# Side-chain changes in a minibinder against a TlpA family protein disulfide reductase

The surface covered by the binder centred on a tryptophan and a proline next to the target's pair of cysteines, with loops and charged helical residues around them. The target was a TlpA family protein disulfide reductase, and the binder a helical miniprotein of 86 residues.

Target sequence: MENTQEQNTIKAPELRVEQWIDANGNKLEQPIKLSDYEGKYKIIYCFQHWCPGCHSVGLPSLKKLVDAFEGNDKIAFLGVQTVFEGAHANTYDKILETQKKYGLKIPFGHDPGKGQSTIMQDYRTGGTPWFIFIDKENNVVFADFHINVDGTIKYFKEAAK

Starting binder sequence: GFEEALEFFREYYGDNLEEMEELMADLYRKAYGDEDATAEDIENLSDEELLEFAEKAAEYKAKNRSKGEGKNFYLFVLLYIALRNE

Computed backbone of the complex, before any changes:
């Protein structure tokens, strides 16, 4: 048995986020599930509207990724407001505002949970901004505050052919 | 960077700094255990008192969540100070 069997990856928990808008800003009647993207790479970007790093670094980085893979049906992107503080400022309406502000034609979710984001709980995120990469077998293969945008594009251009 | 975040925050908060003060009051209550702290209390803090608060609150967030969250909040307070002094 190889020592690599002691993995730092986990099976991606199913999403419990209840409120979503689609890529065009329309409210979705059914919550998005990871099973909607079976066989695809999934990138989940976690933010809060109050969060300065989310706007100055995270969302511009996400925009670059999304633009680089426009039209690629093997990789999906989700933006989620993972609320764990400042709930009165990080409100539902802010997901549409953020989607429009950054021109991100991807679904956005609002995840206040019951005082703490369900994604923060289930994925054990460190806060915001936070990037989660999920492979085609639904394993979490990356989770961090920071990404190397060019390196990520290079990797996924090959992996998501 | 700081200038990019300042431009964004000026657009969203420049005409309503009270919203930033409400966010800081929420963390102030948690970091100091002062359930009575308000946005008005934050508004009345000097720049030096705000920086002291930012350091304590950033340390609180770093211990309870992550260093990234501490840095984010410290930046938030710096942006507030910059905006209210314009």
């Amino acid at each position: 048995m190889e020592n690599t069997q002691e993995q730092n990856t986990i099976k991606a928990p199913e999403l419990r986020v209840e409120q979503w808008i689609d890529a065009n800003g329309n409210k979705l009647e059914q919550p998005i599930k990871l099973s909607d993207y079976e066989g695809k790479y999934k990138i989940i970007y976690c933010f809060q509207h109050w969060c300065p790093g989310c706007h100055s670094v995270g969302l511009p980085s996400l925009k670059k990724l999304v633009d680089a893979f426009e039209g690629n049906d093997k990789i999906a992107f989700l933006g989620v407001q993972t609320v764990f503080e400042g709930a009165h400022a990080n409100t539902y309406d802010k997901i549409l505002e953020t989607q429009k502000k950054y021109g991100l034609k991807i679904p956005f979710g609002h995840d206040p949970g019951k005082g703490q984001s369900t994604i923060m709980q289930d994925y054990r995120t460190g806060g915001t901004p936070w990037f989660i990469f999920i492979d085609k077998e639904n394993n979490v293969v990356f989770a961090d505050f920071h990404i190397n945008v060019d390196g990520t594009i290079k990797y996924f251009k090959e992996a998501a052919k | 960077g700081f200038e990019e975040a300042l431009e964004f925050f000026r657009e969203y908060y420049g005409d309503n700094l009270e919203e930033m003060e409400e966010l800081m009051a929420d963390l102030y209550r948690k970091a100091y255990g002062d359930e009575d702290a308000t946005a008005e209390d934050i508004e009345n803090l000097s720049d030096e008192e705000l920086l002291e608060f930012a350091e304590k609150a950033a340390e609180y967030k770093a211990k309870n969540r992550s260093k990234g969250e501490g840095k984010n909040f410290y930046l938030f307070v710096l942006l507030y100070i910059a905006l209210r002094n314009e």

All structures and outcomes here were predicted by computation, and none was checked in the laboratory.

At the start, binder residues F9, L75, F76 and L79 surrounded target P52, while L23 and F76 lay against target W50. Binder E11, E19 and K61 formed salt bridges with target K101, K94 and E85, respectively. Each candidate made one change to the current lead, the best design up to that point, and was compared with it.

## E19->D

With E19->D, in the binder's second helix, the modelled interface deteriorated. The glutamate had formed a salt bridge with target K94, whereas the aspartate candidate could not be placed reliably. Aspartate keeps the charge but is one methylene shorter, so reach may have mattered. The starting design remained the current lead.

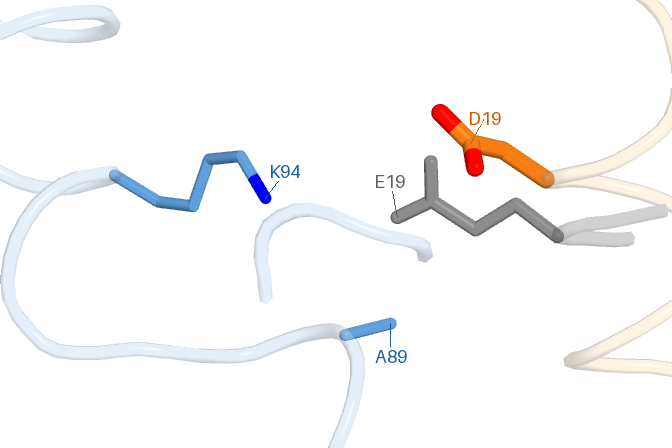
Binder E19->D, with the old side chain in gray, the new one in orange, and target A89 and K94 in blue. Each close-up shows one of several predicted models, with close polar atoms joined by dashes; the discussion ignores those that don't recur across predictions.

## L79->F

The candidate carrying L79->F, in the fifth helix, was predicted to bind far worse. Leucine had belonged to the hydrophobic cluster around target P52, and phenylalanine yielded no dependable arrangement. A rigid ring was perhaps too bulky for that shared space, and leucine stayed.

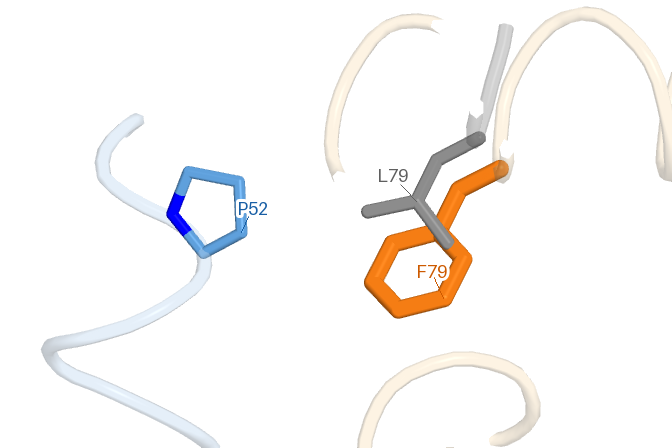
Binder L79->F beside target P52.

## G68->E

G68->E, early in the fifth helix, improved the modelled interface. Glycine had only grazed target F145; glutamate rested against it, although binder S66 lost its hydrogen bond to the backbone of target G126. Glutamate's methylenes can cover an aromatic ring, and it favors a helix more than glycine does, so either effect may have helped. This candidate became the current lead.

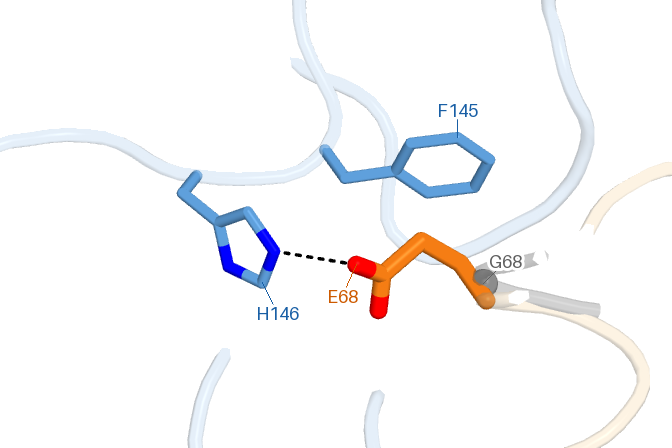
Binder G68->E with target F145 and H146.

## Y12->W

Predicted binding was worse after Y12->W, in the first helix. Tyrosine had touched target H49 and K94 and hydrogen-bonded to the latter. Tryptophan kept H49 but traded K94 for target H55, E97 and K101, while binder F8 gained contact with target S56. The broader contact apparently did not repay the cost of fitting a larger ring among polar residues, and the change was dropped.

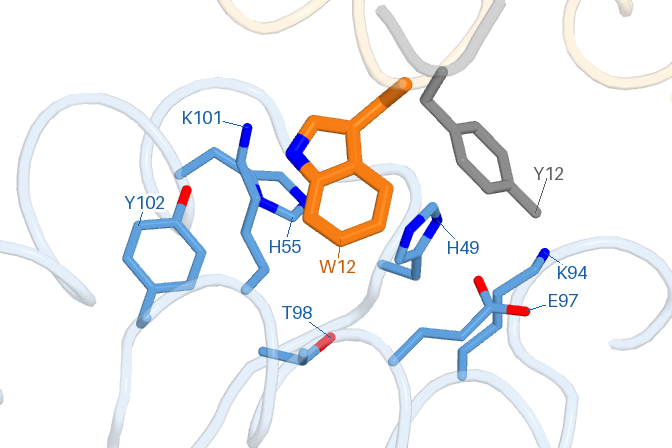
Binder Y12->W among target H49, H55, K94, E97 and K101.

## K61->N

The modelled interface deteriorated sharply with K61->N, in the fourth helix. Lysine had paired with target E85, and the asparagine candidate's position was uncertain. A short, neutral amide cannot replace a salt bridge, which suggests that this charge pair was important. Lysine was retained.

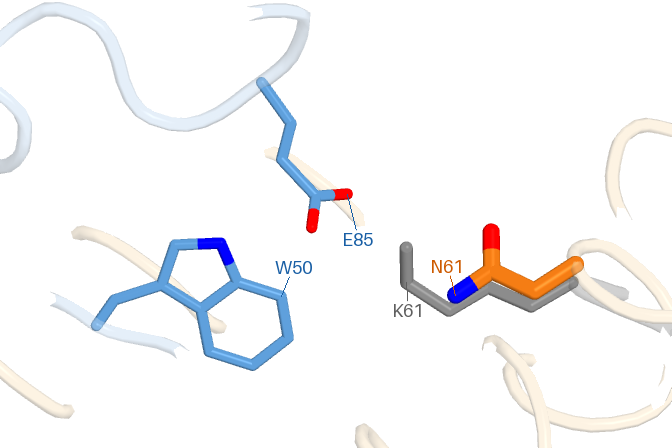
Binder K61->N near target W50 and E85.

## N72->I

N72->I, in the fifth helix, gave a candidate predicted to bind much worse. Asparagine had hydrogen-bonded to the backbone of target G53; with isoleucine, no trustworthy placement emerged. A branched hydrocarbon cannot make that bond and may have left the target backbone without a polar partner. The current lead stood.

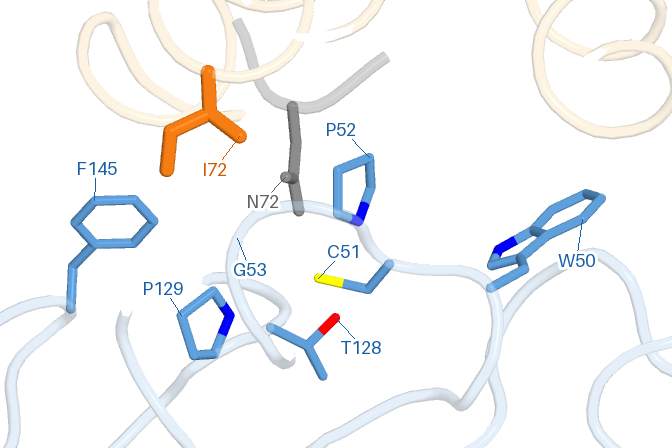
Binder N72->I with target C51, P52, G53 and T128.

## S66->R

After S66->R, in the loop before the fifth helix, the modelled interface deteriorated greatly. Serine had made only faint contact with target G126 and F145, and arginine merely brushed target Q116, M120 and G126. Such light contacts did not explain so large a loss. The change was discarded.

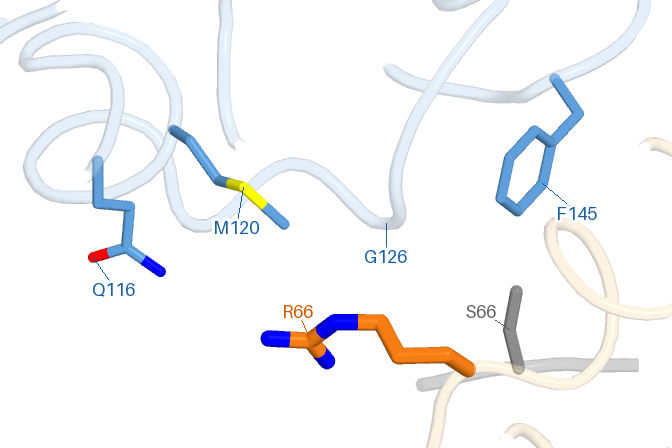
Binder S66->R with target Q116, M120, G126 and F145.

## E69->S

The E69->S candidate, altered in the fifth helix, was predicted to bind worse. Glutamate had lain against target F84 and G127 and hydrogen-bonded to the backbone of T128, despite the nearby negative charge of target E85. Serine only skimmed target G126, G127 and F145. Losing the bond and the packing probably outweighed any relief from repulsion, so glutamate stayed.

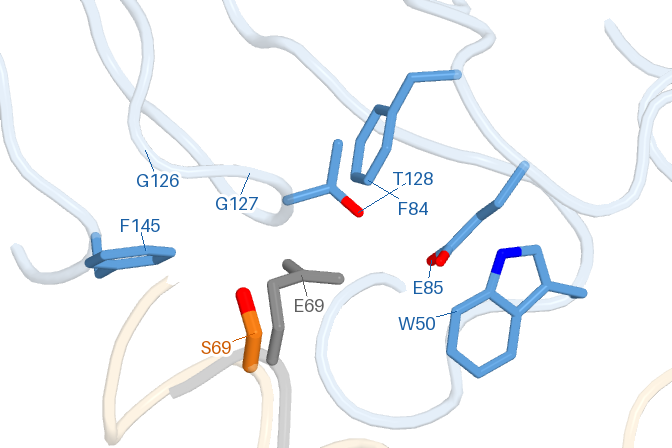
Binder E69->S with target F84, E85, G126, G127, T128 and F145.

## S66->A

S66->A made predicted binding far worse and was set aside. Alanine actually sat more closely against target F145 than serine had, while the faint contact with target G126 disappeared. The contacts offered no clear cause; the serine hydroxyl may have supported the shape of the binder's own loop.

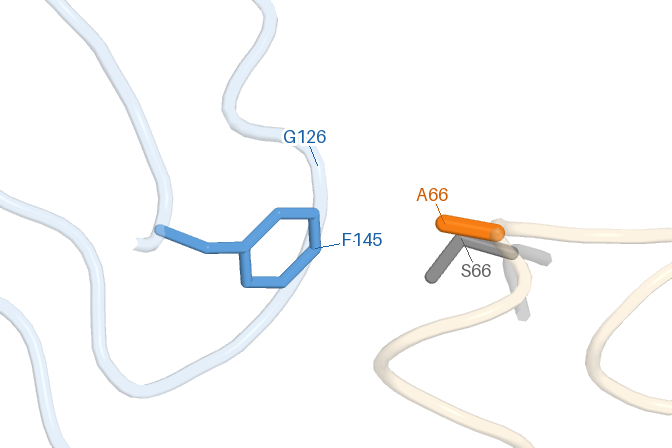
Binder S66->A beside target G126 and F145.

## E69->Y

With E69->Y, the modelled interface deteriorated severely. Glutamate had fitted against target F84 and G127 while bonding to the T128 backbone, but the tyrosine candidate had no well-defined placement. Together with the serine result, this suggested a need for a long, flexible hydrogen-bond acceptor. The current lead kept E69.

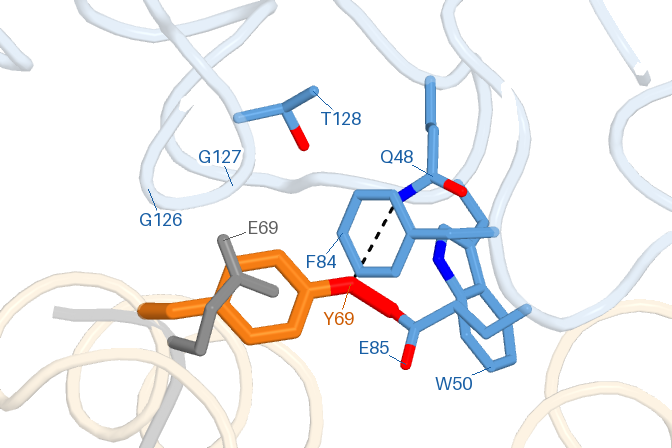
Binder E69->Y among target W50, F84, E85, G127 and T128.

## S66->Q

The candidate with S66->Q was predicted to bind far worse. Glutamine exchanged serine's slight contacts with target G126 and F145 for an equally slight one with target F84. Small, charged and neutral polar replacements had all fared badly, hinting at a role for serine in loop geometry that the interface contacts did not reveal. Serine remained.

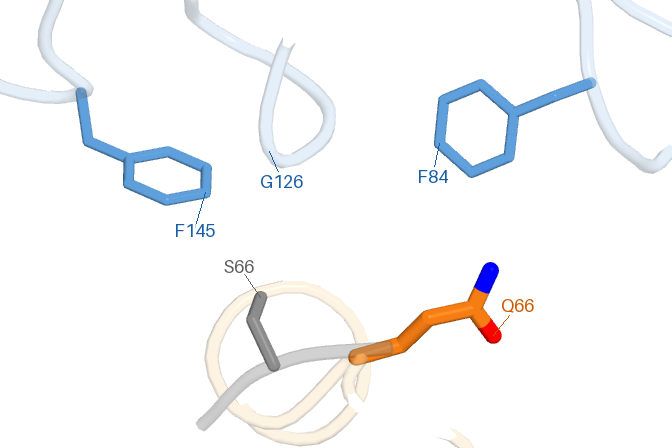
Binder S66->Q with target F84, G126 and F145.

## Y12->E

The modelled interface improved with Y12->E. Glutamate gave up tyrosine's contact and hydrogen bond with target K94, but stayed against target H49 and formed a hydrogen bond to it. That bond may have outweighed the like charge of target E97 nearby, and a slimmer side chain seemed to suit this polar patch better than either ring. The current lead now carried E12 and E68.

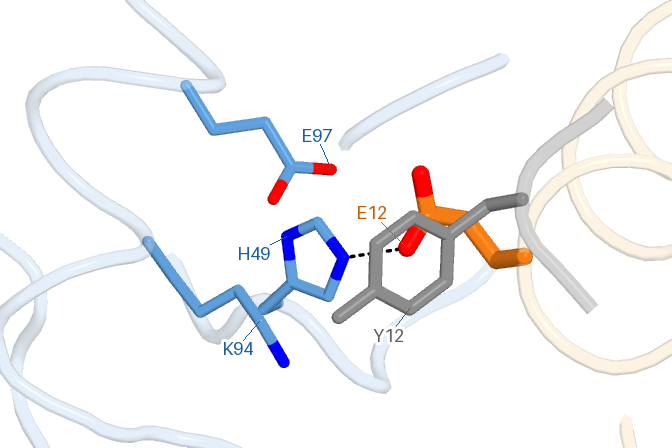
Binder Y12->E with target H49, K94 and E97.

## L23->R

L23->R, in the second helix, worsened predicted binding. Leucine had touched target W50, G86 and H88. Arginine kept W50, hydrogen-bonded to its backbone and formed a salt bridge with target E85. Elsewhere, binder G1 and A5 gained contacts with target S56, and binder E12 paired with target K94. However, binder E19, E69 and F73 lost their packing with target A89, G127 and W50, respectively. The new polar bonds seemingly came at the expense of overall fit, and leucine was kept.

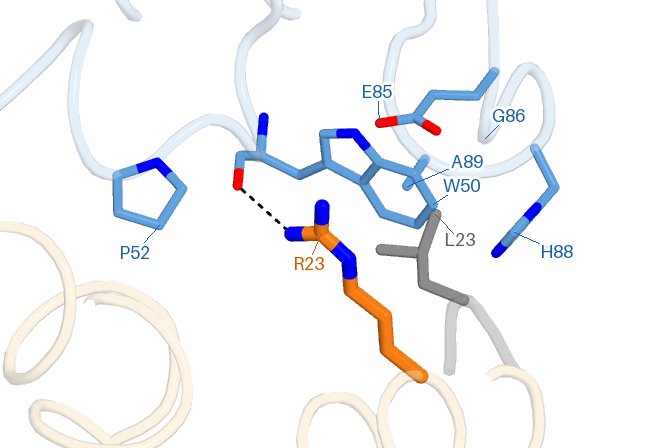
Binder L23->R among target W50, E85, G86, H88 and A89.

## N72->R

A large deterioration of the modelled interface followed N72->R. Where asparagine had bonded to the backbone of target G53, arginine could not be positioned with any certainty. Arginine can donate hydrogen bonds too, so its length or charge was the likelier problem. The change went no further.

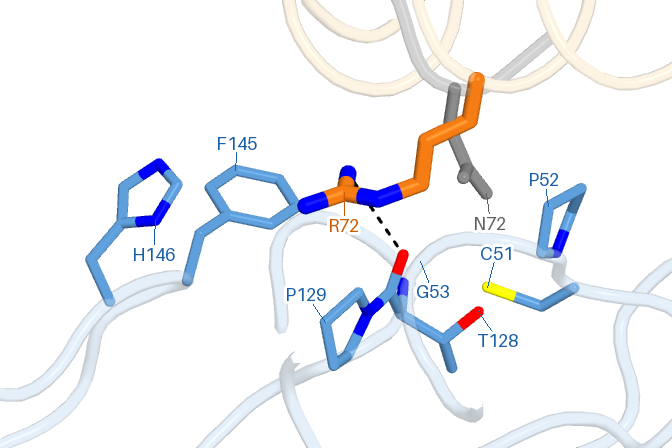
Binder N72->R with target P52, G53, T128, F145 and H146.

## L23->F

With L23->F, the candidate was predicted to bind worse. Phenylalanine preserved the contacts with target W50 and G86 but met E85 in place of H88. Both larger replacements had lost target H88, suggesting that leucine better matched the contour of this loop. It stayed in the current lead.

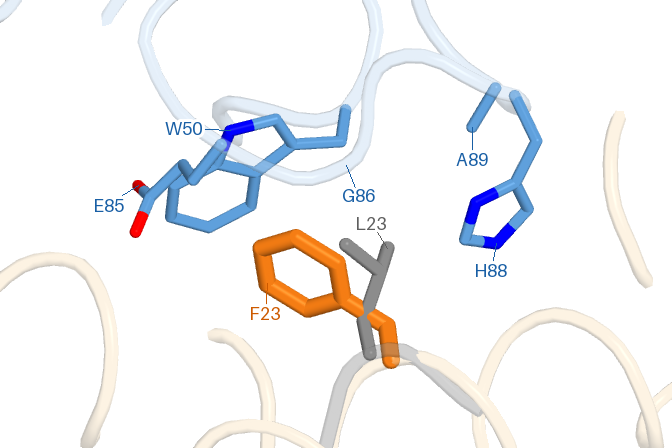
Binder L23->F beside target W50, E85, G86 and H88.

## N72->D

N72->D left the modelled interface about as good as before. Aspartate preserved the hydrogen bond to the backbone of target G53 and added contact with target P52. Set beside isoleucine and arginine, it implied that compact size and the backbone bond mattered more than neutrality. With no clear gain, asparagine was retained.

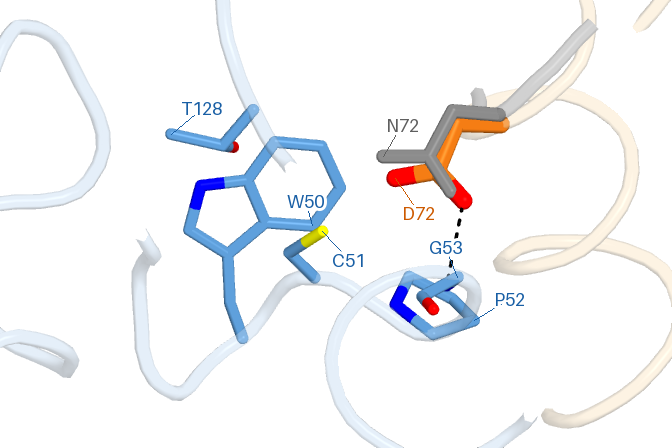
Binder N72->D with target W50, C51, P52, G53 and T128.

## A5->L

The A5->L candidate, changed in the first helix, was predicted to bind better. Alanine had scarcely reached target P52 and S56, whereas leucine settled against both, and binder E19 gained a backbone hydrogen bond with target H88. The longer side chain probably filled spare room at the edge of the cluster around the proline. This change was carried forward.

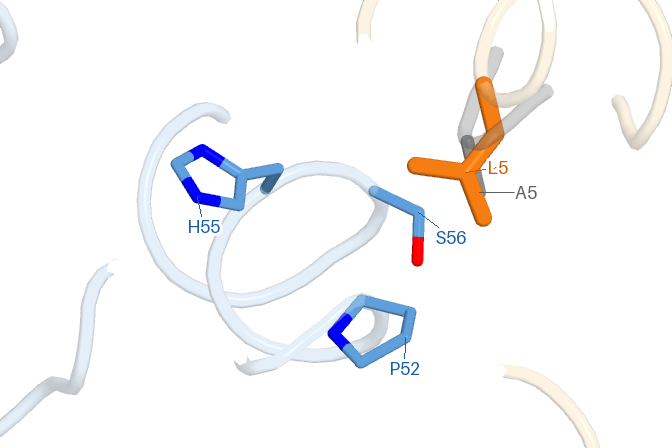
Binder A5->L with target P52, H55 and S56.

## A5->L, Y12->E and G68->E together

The best design overall combined these three changes. Its interface was modelled with confidence, and it was predicted to bind far better than the start.

Final binder sequence: GFEELLEFFREEYGDNLEEMEELMADLYRKAYGDEDATAEDIENLSDEELLEFAEKAAEYKAKNRSKEEGKNFYLFVLLYIALRNE

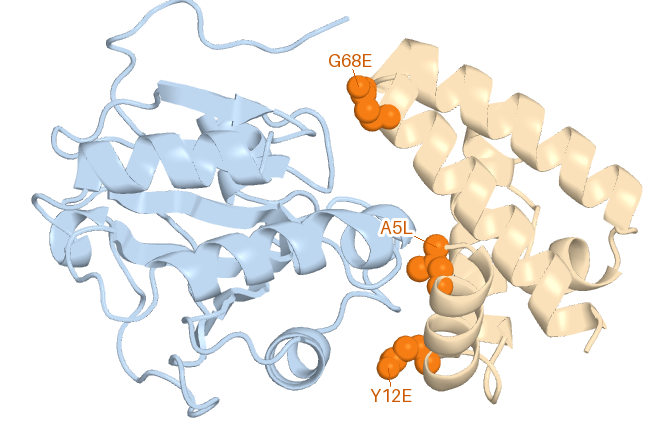
The whole final complex, with the target in pale blue, the binder in pale orange, and binder L5, E12 and E68 as orange spheres.

## What this target wants from a binder

The predictions favored a closely fitted hydrophobic core: binder L5, F9, L75, F76 and L79 around target P52, and L23, F73 and F76 against target W50. Leucine did better than alanine at position 5, and better than the larger residues tried at 23 and 79.

Around that core, they favored polar side chains of suitable reach. These were lysine at binder 61 for target E85, glutamate at 69 for the target T128 backbone, and asparagine or aspartate at 72 for the target G53 backbone. Glutamate was also preferred at 12, facing target H49, and at 68, against target F145.

The models argued against shortening binder E19 or E69, removing the charge at 61, and putting bulky residues at 12, 69 or 72. They also favored keeping the binder's loop serine at 66, where every replacement tried was costly despite its modest contact with the target.